Editing a minibinder against a DUF402 domain-containing protein

A single tryptophan stands out among the many acidic and aliphatic side chains of this site on a DUF402 domain-containing protein from Bacilli. All structures and outcomes here are computed, with each edit judged from a predicted interface rather than a measurement.

Target sequence: MVTMKYGSRSDWKRILERRYIESFVEEKSFKGHLTLLQMLKVTEPLHVTYGNTSLCIVDDGYYWMQYFPEKGHYSVTTMLDSEGHIIQWYIDICLRVGYNPDKGPWLDDLILDIVVLPDGQLIELDVDEFMIAKSENLLSESEVELATHEFNRLIEEISQQRFSLLTETARHFEELKKKLTSS

Starting binder, 71 residues: QSAIERLFNALLRIGFRAMNRSAIDNIYDLFDRAFGHSASGRRLLKRARRRLRLNEFRQRRAAREGAAAQQ

Structure prediction before any mutation:
Amino acid sequence: MVTMKYGSRSDWKRILERRYIESFVEEKSFKGHLTLLQMLKVTEPLHVTYGNTSLCIVDDGYYWMQYFPEKGHYSVTTMLDSEGHIIQWYIDICLRVGYNPDKGPWLDDLILDIVVLPDGQLIELDVDEFMIAKSENLLSESEVELATHEFNRLIEEISQQRFSLLTETARHFEELKKKLTSS
Amino acid sequence: QSAIERLFNALLRIGFRAMNRSAIDNIYDLFDRAFGHSASGRRLLKRARRRLRLNEFRQRRAAREGAAAQQ
């Protein structure tokens, strides 16, 4: 039983061959761990559906690049196809992030998620599940307040095009991809 | 619940109990491809996703409480 969600996805049996790199980034726009997982070979593709839109988020050669900010209560996963085109940004709302010397960076998930598509569409995920968890006392009052506040804050920033981390993803990807291929 | 829904849920429970996320994802994706284009299939998939999400969260919280109690 895992207690945290790790950027390495080391427990994913779907991934038959992989490359993985960790970096620590310290820039004005972002400070924290940044991971790049390349899924060279998988057992089969994985799709997600949002309304009428179906997206493939895992297939041979796909990348997941994940941000673990030292401050704030979120983690961003940029999902890219084998050619480096962004499929989506997946934002986990979390209590905190951390680092395990053997397993790498992790997040403590608080259920609520936000998806941003390349056309700017914003999709709120798991709101009903969050409300059920609240009603079942699976979340403390402070955790509910923290997650709700961070969720609403990020939606506002993304909607106003003020969440600059998303504009940095292409540059960060190319930098980490160079390190991944030179190791 | 239809026979298809019972089979789907049974397969997902086996994958979840074995902590095999790839098996869970594969079962879900198979049923999405087979039934995701119909209204009843979409409802089935939505209910299953909700249950999986909540069960994963419950288990993660129980494991954290067990670890804290051992301190």

Initially, the binder's third helix sets a row of arginines against the target's aspartates and glutamates, with binder Leu54 and Phe57 supplying nonpolar contacts. Binder Ser22 and Asn26 reach the target loop that holds the tryptophan, Trp12. Each step edits the incumbent, the best design so far. Edited residues always belong to the binder, and their partners to the target.

Step 1. Arginine 53 goes to lysine, leucine 54 to lysine and arginine 64 to tyrosine, all in the third helix. Arg53 forms salt bridges with target Asp109, Asp113 and Asp126, Leu54 rests against Glu129 and Ile132, and Arg64 pairs with Asp108 and Glu143. In simulations of the complex, the variant is predicted to bind far less favorably than the incumbent. No reliable pose emerges. Placing a charge beside Ile132 while removing one near Glu143 may be costly.

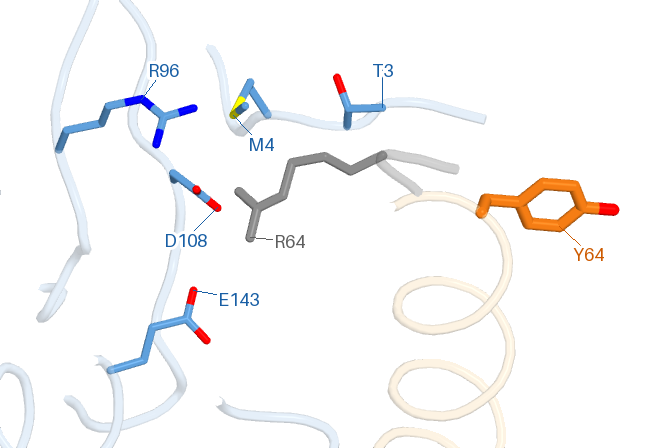
Arginine 64 to tyrosine, overlaid on the earlier pose near target Asp108 and Glu143, with the old side chain gray, the new one orange and target residues blue. Dashes in these pictures mark polar contacts in a single prediction; the text follows the consensus of the predictions, so the two can differ.

Step 2. Glutamine 59 goes to tyrosine and arginine 64 to lysine. Gln59, also in the third helix, has no lasting partner, while Arg64 bridges to target Asp108 and Glu143. According to the prediction, the variant binds worse than the incumbent. Its placement is uncertain. Lysine keeps the charge but may not span the acids as arginine's broad guanidinium group does, although the tyrosine could also be responsible.

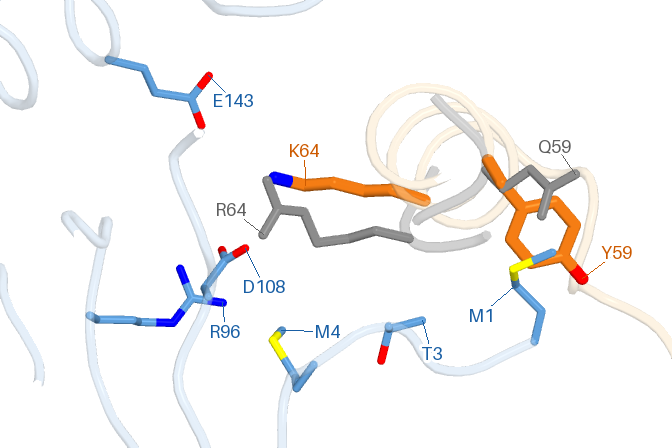
Arginine 64 to lysine and glutamine 59 to tyrosine, overlaid on the earlier pose near target Met1, Asp108 and Glu143.

Step 3. Arginine 50 goes to leucine, arginine 58 to alanine and arginine 64 to serine. Along the third helix, Arg50 pairs with target Asp128 and Glu129, Arg58 with Glu136, and Arg64 with Asp108 and Glu143. Against this target, the variant is a worse predicted binder than the incumbent. It finds no dependable pose, plausibly because so much positive charge is withdrawn from an acidic surface.

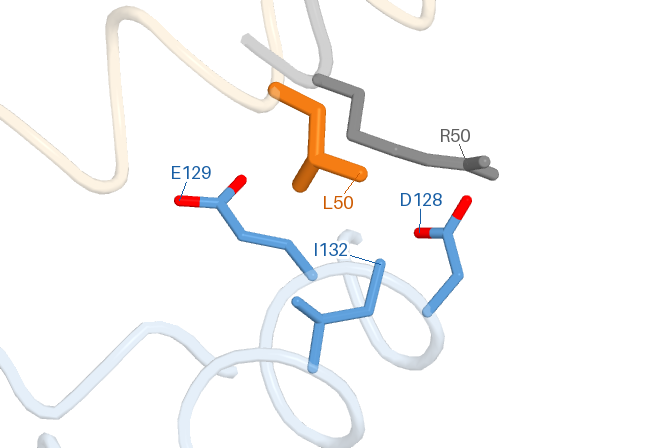
Arginine 50 to leucine, with target Asp128, Glu129 and Ile132.

Step 4. Arginine 50 goes to tyrosine and leucine 54 to valine. A helical turn apart, both touch target Glu129 and Ile132, and Arg50 also pairs with Asp128. The edits probably impair binding, according to the model. The complex is poorly defined. Tyrosine cannot form salt bridges, and valine is shorter and less suited to a helix than leucine, so either could contribute.

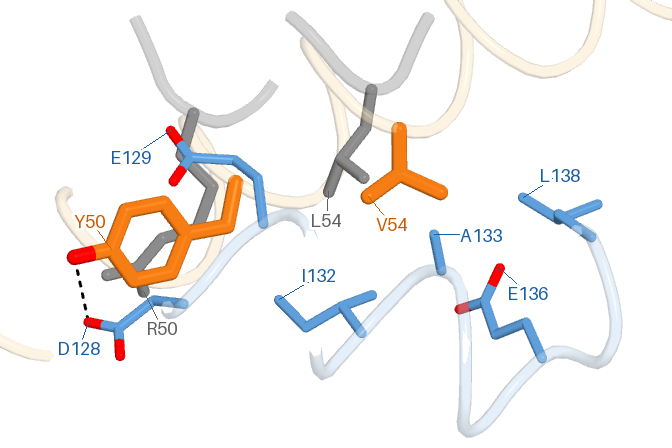
Arginine 50 to tyrosine and leucine 54 to valine, with target Asp128, Glu129 and Ile132.

Step 5. Glutamine 59 and alanine 63 each go to arginine. Gln59 has no regular contact, and Ala63, late in the third helix, lies against target Met1. For this variant, predicted binding deteriorates. No trustworthy pose is available to explain why, but extra positive charge evidently does not help everywhere.

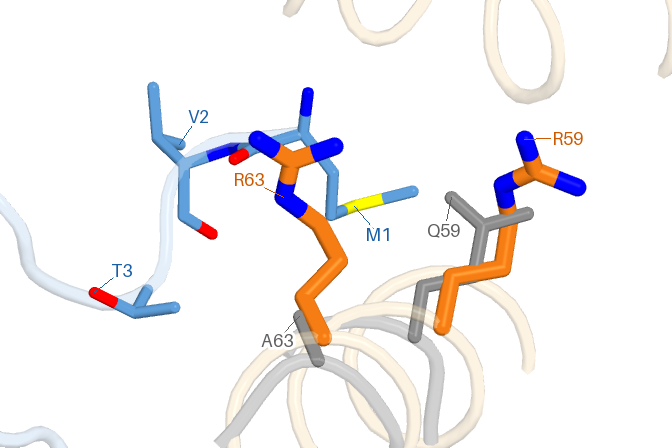
Alanine 63 and glutamine 59 to arginine, overlaid on the earlier pose near target Met1, Val2 and Thr3.

Step 6. Arginine 53 goes to glutamate and alanine 63 to aspartate. Arg53 sits among target Asp109, Asp113 and Asp126 and hydrogen-bonds to the Ile111 backbone, while Ala63 touches Met1. The computed result: a worse binder. The model cannot place it with confidence. Repulsion between the new glutamate and the aspartate cluster is a likely cause, though that edit is not isolated.

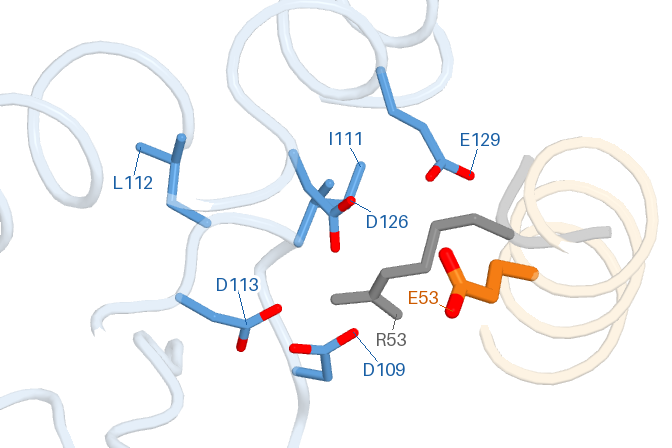
Arginine 53 to glutamate, with target Asp109, Asp113 and Asp126.

Step 7. Glutamine 59 goes to arginine, arginine 61 to alanine and arginine 64 to leucine. Gln59 has no stable partner, whereas both arginines, near the end of the third helix, pair with target Asp108 and Glu143. In simulations, the variant is predicted to bind less favorably than the incumbent. Its pose is unresolved. Removing both arginines together may leave those acids without a countercharge.

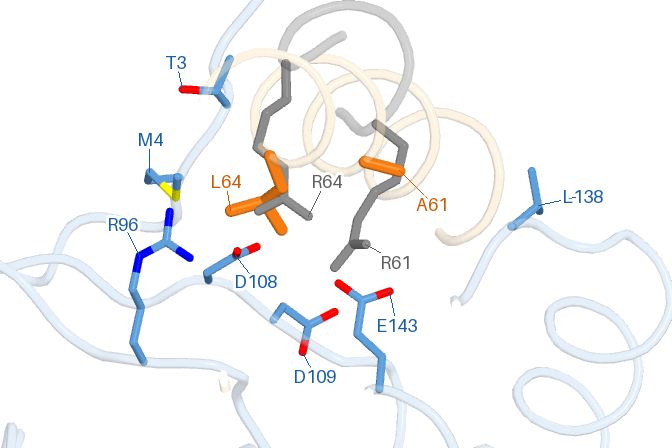
Arginine 61 to alanine and arginine 64 to leucine, overlaid on the earlier pose near target Asp108 and Glu143.

Step 8. Arginine 60 goes to asparagine and arginine 61 to tyrosine. Arg60 lies against target Thr3 and pairs with Asp109, and its neighbor pairs with Asp108 and Glu143. The prediction has this variant binding far worse than the incumbent. No clear pose results. Neutralizing both positions probably weakens the hold on the adjacent aspartates, and asparagine also lacks arginine's reach.

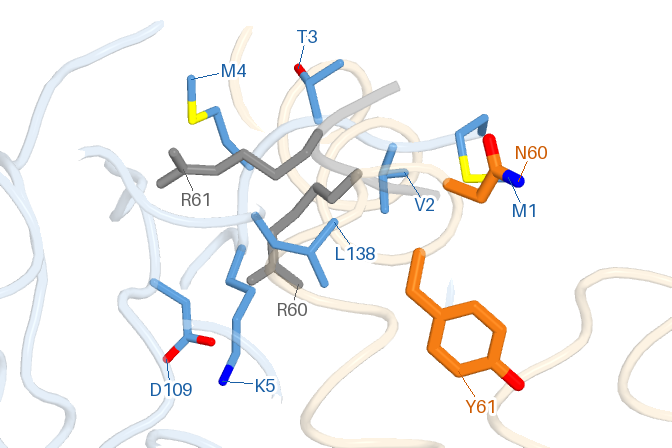
Arginine 60 to asparagine and arginine 61 to tyrosine, overlaid on the earlier pose near target Thr3, Asp109 and Leu138.

Step 9. Phenylalanine 57 goes to asparagine and arginine 64 to valine. Phe57, midway along the third helix, nestles against target Ile111, Leu138 and Leu139, while Arg64 pairs with Asp108 and Glu143. The variant is modelled as a worse binder than the incumbent. Its position is uncertain. A small polar amide seems a poor match for that nonpolar patch, but the lost charge may matter too.

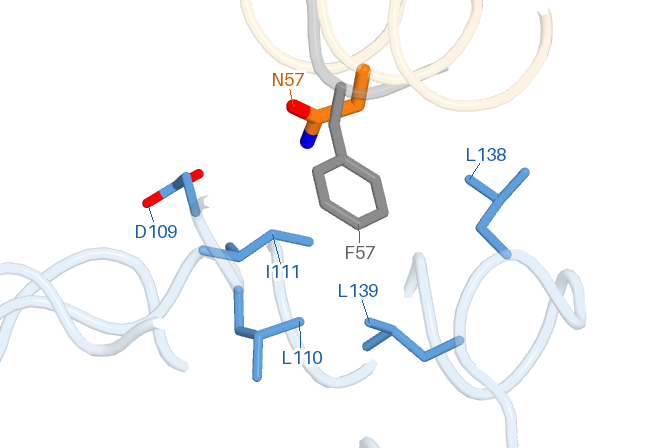
Phenylalanine 57 to asparagine, overlaid on the earlier pose near target Ile111, Leu138 and Leu139.

Step 10. Arginine 21 goes to serine, aspartate 32 to tyrosine and arginine 53 to lysine. Arg21, in the first helix, grazes target Trp12, and Asp32, in the second, grazes Thr49. Arg53 engages Asp109, Asp113 and Asp126. Together the edits probably improve predicted binding by a wide margin, and this variant becomes the incumbent.

The pose shifts. Tyr32 lies against target Glu44 and Leu46 and hydrogen-bonds to the His47 backbone, Lys53 retains the bridges to Asp113 and Asp126, and Ser21 only brushes Met4 and Tyr6. Binder Asp25 and Asn26 settle against Trp12, while binder Ser22 loses its hold on Lys13 and Arg14. A better seated second helix may explain the gain, though no edit can be credited alone. Lysine 53 is tolerated here, suggesting that the trouble in step 1 involved its companions.

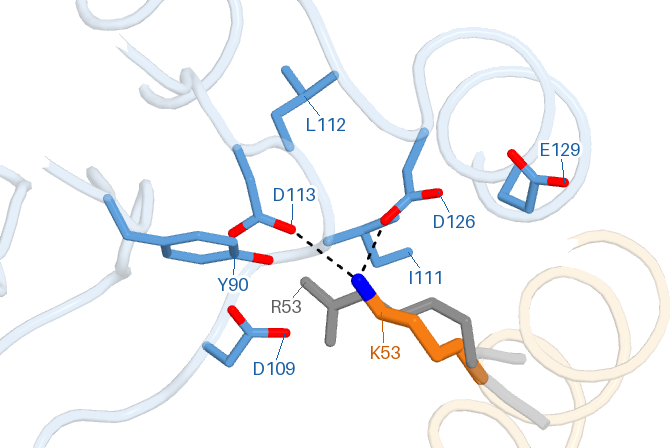
Arginine 53 to lysine, with target Asp109, Asp113 and Asp126.

Step 11. Serine 22 goes to alanine and glutamine 70 to proline. Ser22, in the loop after the first helix, now touches target Asp11 and Trp12, while Gln70 in the tail has no lasting contact. For this variant, computed binding improves greatly, and both edits carry forward in a new incumbent.

Neither new residue keeps a partner. Elsewhere, binder Arg49 gains a hydrogen bond to target Tyr90 and salt bridges to Asp113 and Asp126, while binder Asp29 loses some contact with Arg14. The benefit seems indirect, perhaps a reseating that brings Arg49 into the acidic cluster.

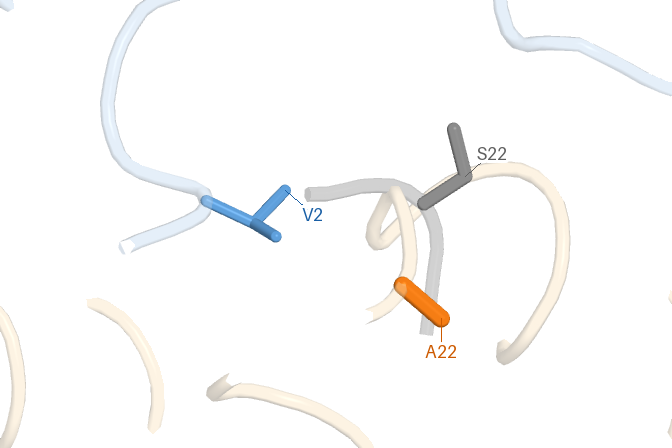
Serine 22 to alanine near target Val2, with the old binder overlaid on the new pose.

Step 12. Glutamate 56 goes to leucine and arginine 61 to alanine. Glu56, in the third helix, skims target Thr3. Arg61 now pairs with Glu143 and touches Leu138, hydrogen-bonding to its backbone. The modelled result: essentially no change in binding, so the incumbent stays.

Leu56 meets target Val2 and Thr3, Ala61 still touches Leu138, and binder Asn20 and Ser21 also reach Val2. Binder Asp25 leaves Trp12, among other small losses. Gains and losses may cancel, or Arg61 may be dispensable while binder Arg64 remains to pair with Glu143.

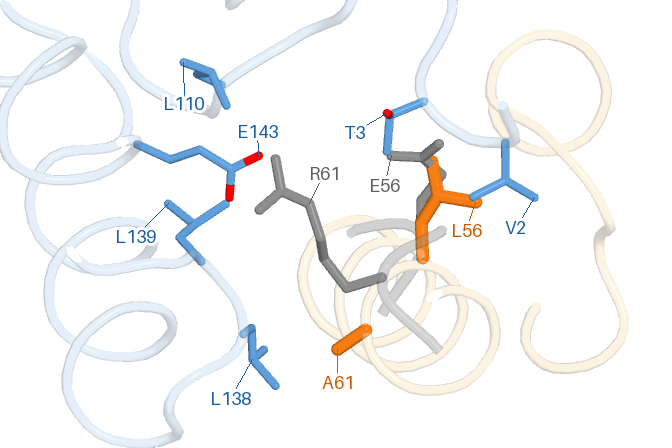
Arginine 61 to alanine and glutamate 56 to leucine, with target Val2, Thr3, Leu138 and Glu143.

Step 13. Arginine 50 goes to lysine and arginine 64 to tyrosine. Arg50 pairs with target Asp128 and Glu129, and Arg64 now with Glu143 alone. In the modelled complex, the variant is expected to bind less favorably than the incumbent.

Lys50 keeps Glu129 but trades Asp128 for Asp126. Tyr64 touches Met4 and hydrogen-bonds to Asp108, giving up the bridge to Glu143. Binder Arg49 loses its links to Tyr90, Asp113 and Asp126. The lysine may compete with it for Asp126, though the tyrosine could equally be at fault.

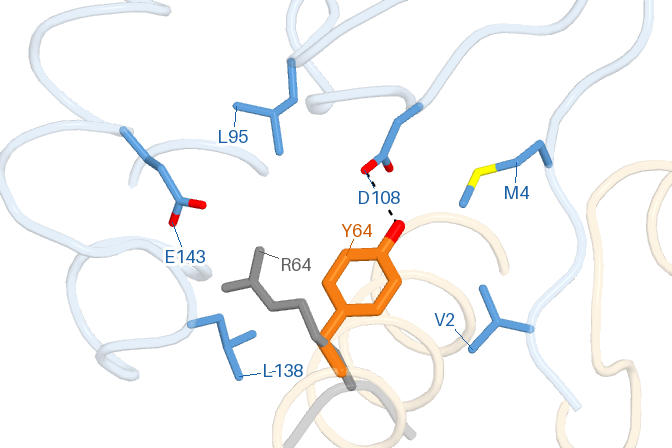
Arginine 64 to tyrosine, with target Met4, Asp108 and Glu143.

Step 14. Glycine 36 goes to histidine and arginine 47 to glutamate. Neither Gly36, in the loop after the second helix, nor Arg47, in the third helix, has a consistent partner. According to the prediction, the variant binds about as well as the incumbent, which is retained.

His36 brushes target Glu44, binder His37 loses its hydrogen bond to that residue, and Glu47 stays unengaged. The charge reversal is probably tolerated because it lies outside the interface.

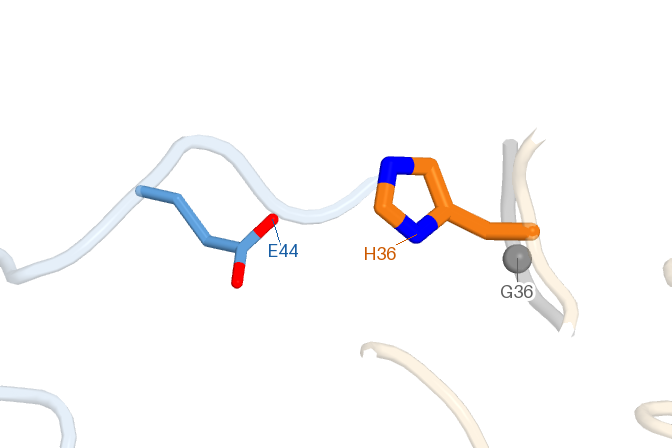
Glycine 36 to histidine, with target Glu44.

Step 15. Arginine 50 goes to asparagine, arginine 58 to glutamine and alanine 63 to glutamine. Arg50 pairs with target Asp128 and Glu129, Arg58 pairs with Glu136 and touches Leu138, and Ala63 grazes Met1. The variant is a far worse predicted binder than the incumbent. No credible pose remains. As in step 3, neutral side chains probably cannot replace the charges facing this acidic target helix.

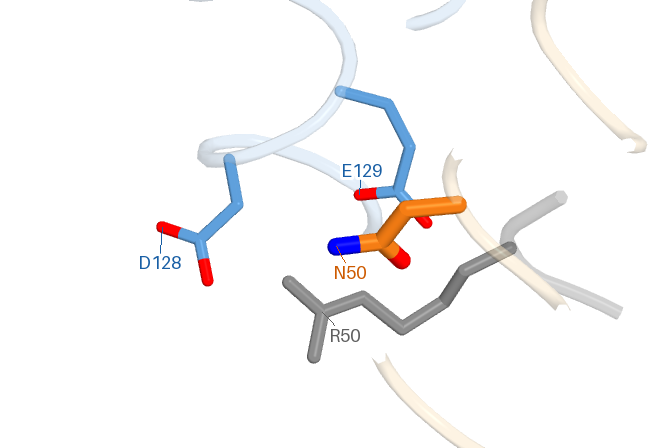
Arginine 50 to asparagine, with target Asp128 and Glu129.

Step 16. Methionine 19 goes to phenylalanine, alanine 23 to arginine and aspartate 25 to alanine. Met19, in the first helix, now has no firm contact. Ala23, in the following loop, skims target Asp11, and Asp25, in the second helix, rests against Trp12. The edits probably impair binding severely, as modelled.

Phe19 and Arg23 find no partners, and Ala25 only grazes target Arg14. Binder Asn26 also leaves Trp12, while binder Arg49 loses Asp113 and binder Phe57 loses Leu110. Releasing the tryptophan may loosen the wider interface, but the edits cannot be separated.

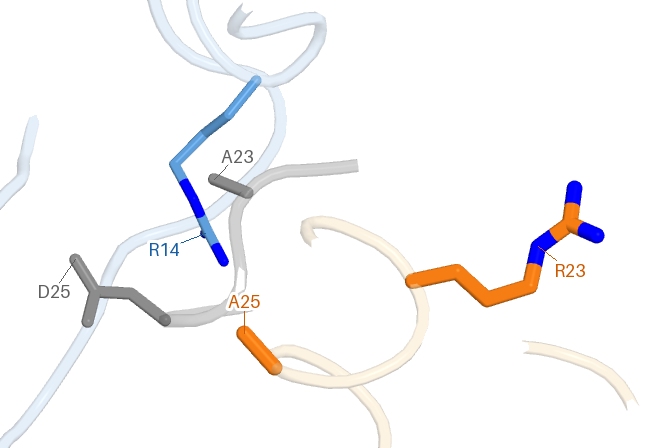
Aspartate 25 to alanine and alanine 23 to arginine near target Arg14, with the old binder overlaid on the new pose.

The best design overall comes from step 11 and carries Ser21, Ala22, Tyr32, Lys53 and Pro70. Its interface is modelled with confidence, and its predicted binding is far better than the starting design's.

Final sequence: QSAIERLFNALLRIGFRAMNSAAIDNIYDLFYRAFGHSASGRRLLKRARRRLKLNEFRQRRAAREGAAAPQ

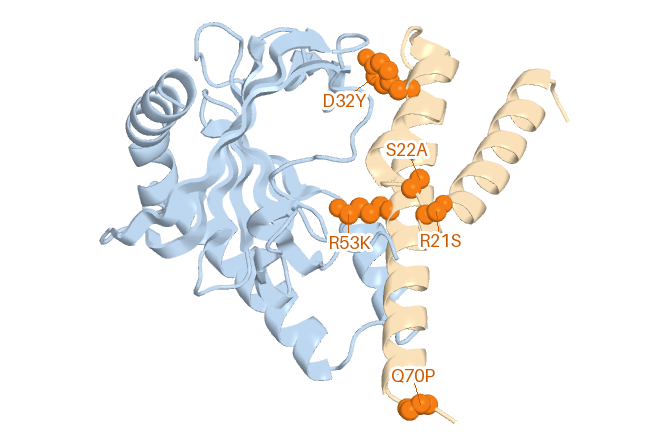
The final complex, with the target pale blue, the binder pale orange and side chains that differ from the start as orange spheres.

The predictions favor a third helix with long, positive side chains aimed at the target's acids. Binder Arg49 and Lys53 serve Asp113 and Asp126, Arg50 serves Asp128 and Glu129, Arg58 serves Glu136, Arg60 serves Asp108 and Asp109, and Arg64 serves Glu143. Arg61 looks more negotiable. Among these charges, binder Leu54 supplies a nonpolar contact with Ile132, and Phe57 a large ring for the patch around Ile111, Leu138 and Leu139. On the second helix, the favored arrangement has binder Asp25 and Asn26 against Trp12, Asp29 paired with Arg14, and aromatic Tyr32 beside Leu46.

Since edits always came in groups, advice on single positions remains an inference. The predictions argue against replacing binder Arg50 or Arg64, even with lysine, and against an acid at 53, polar residues at 54 or 57, or larger side chains at 63. They also disfavor disturbing the contacts around the target's Trp12 without gaining others in return.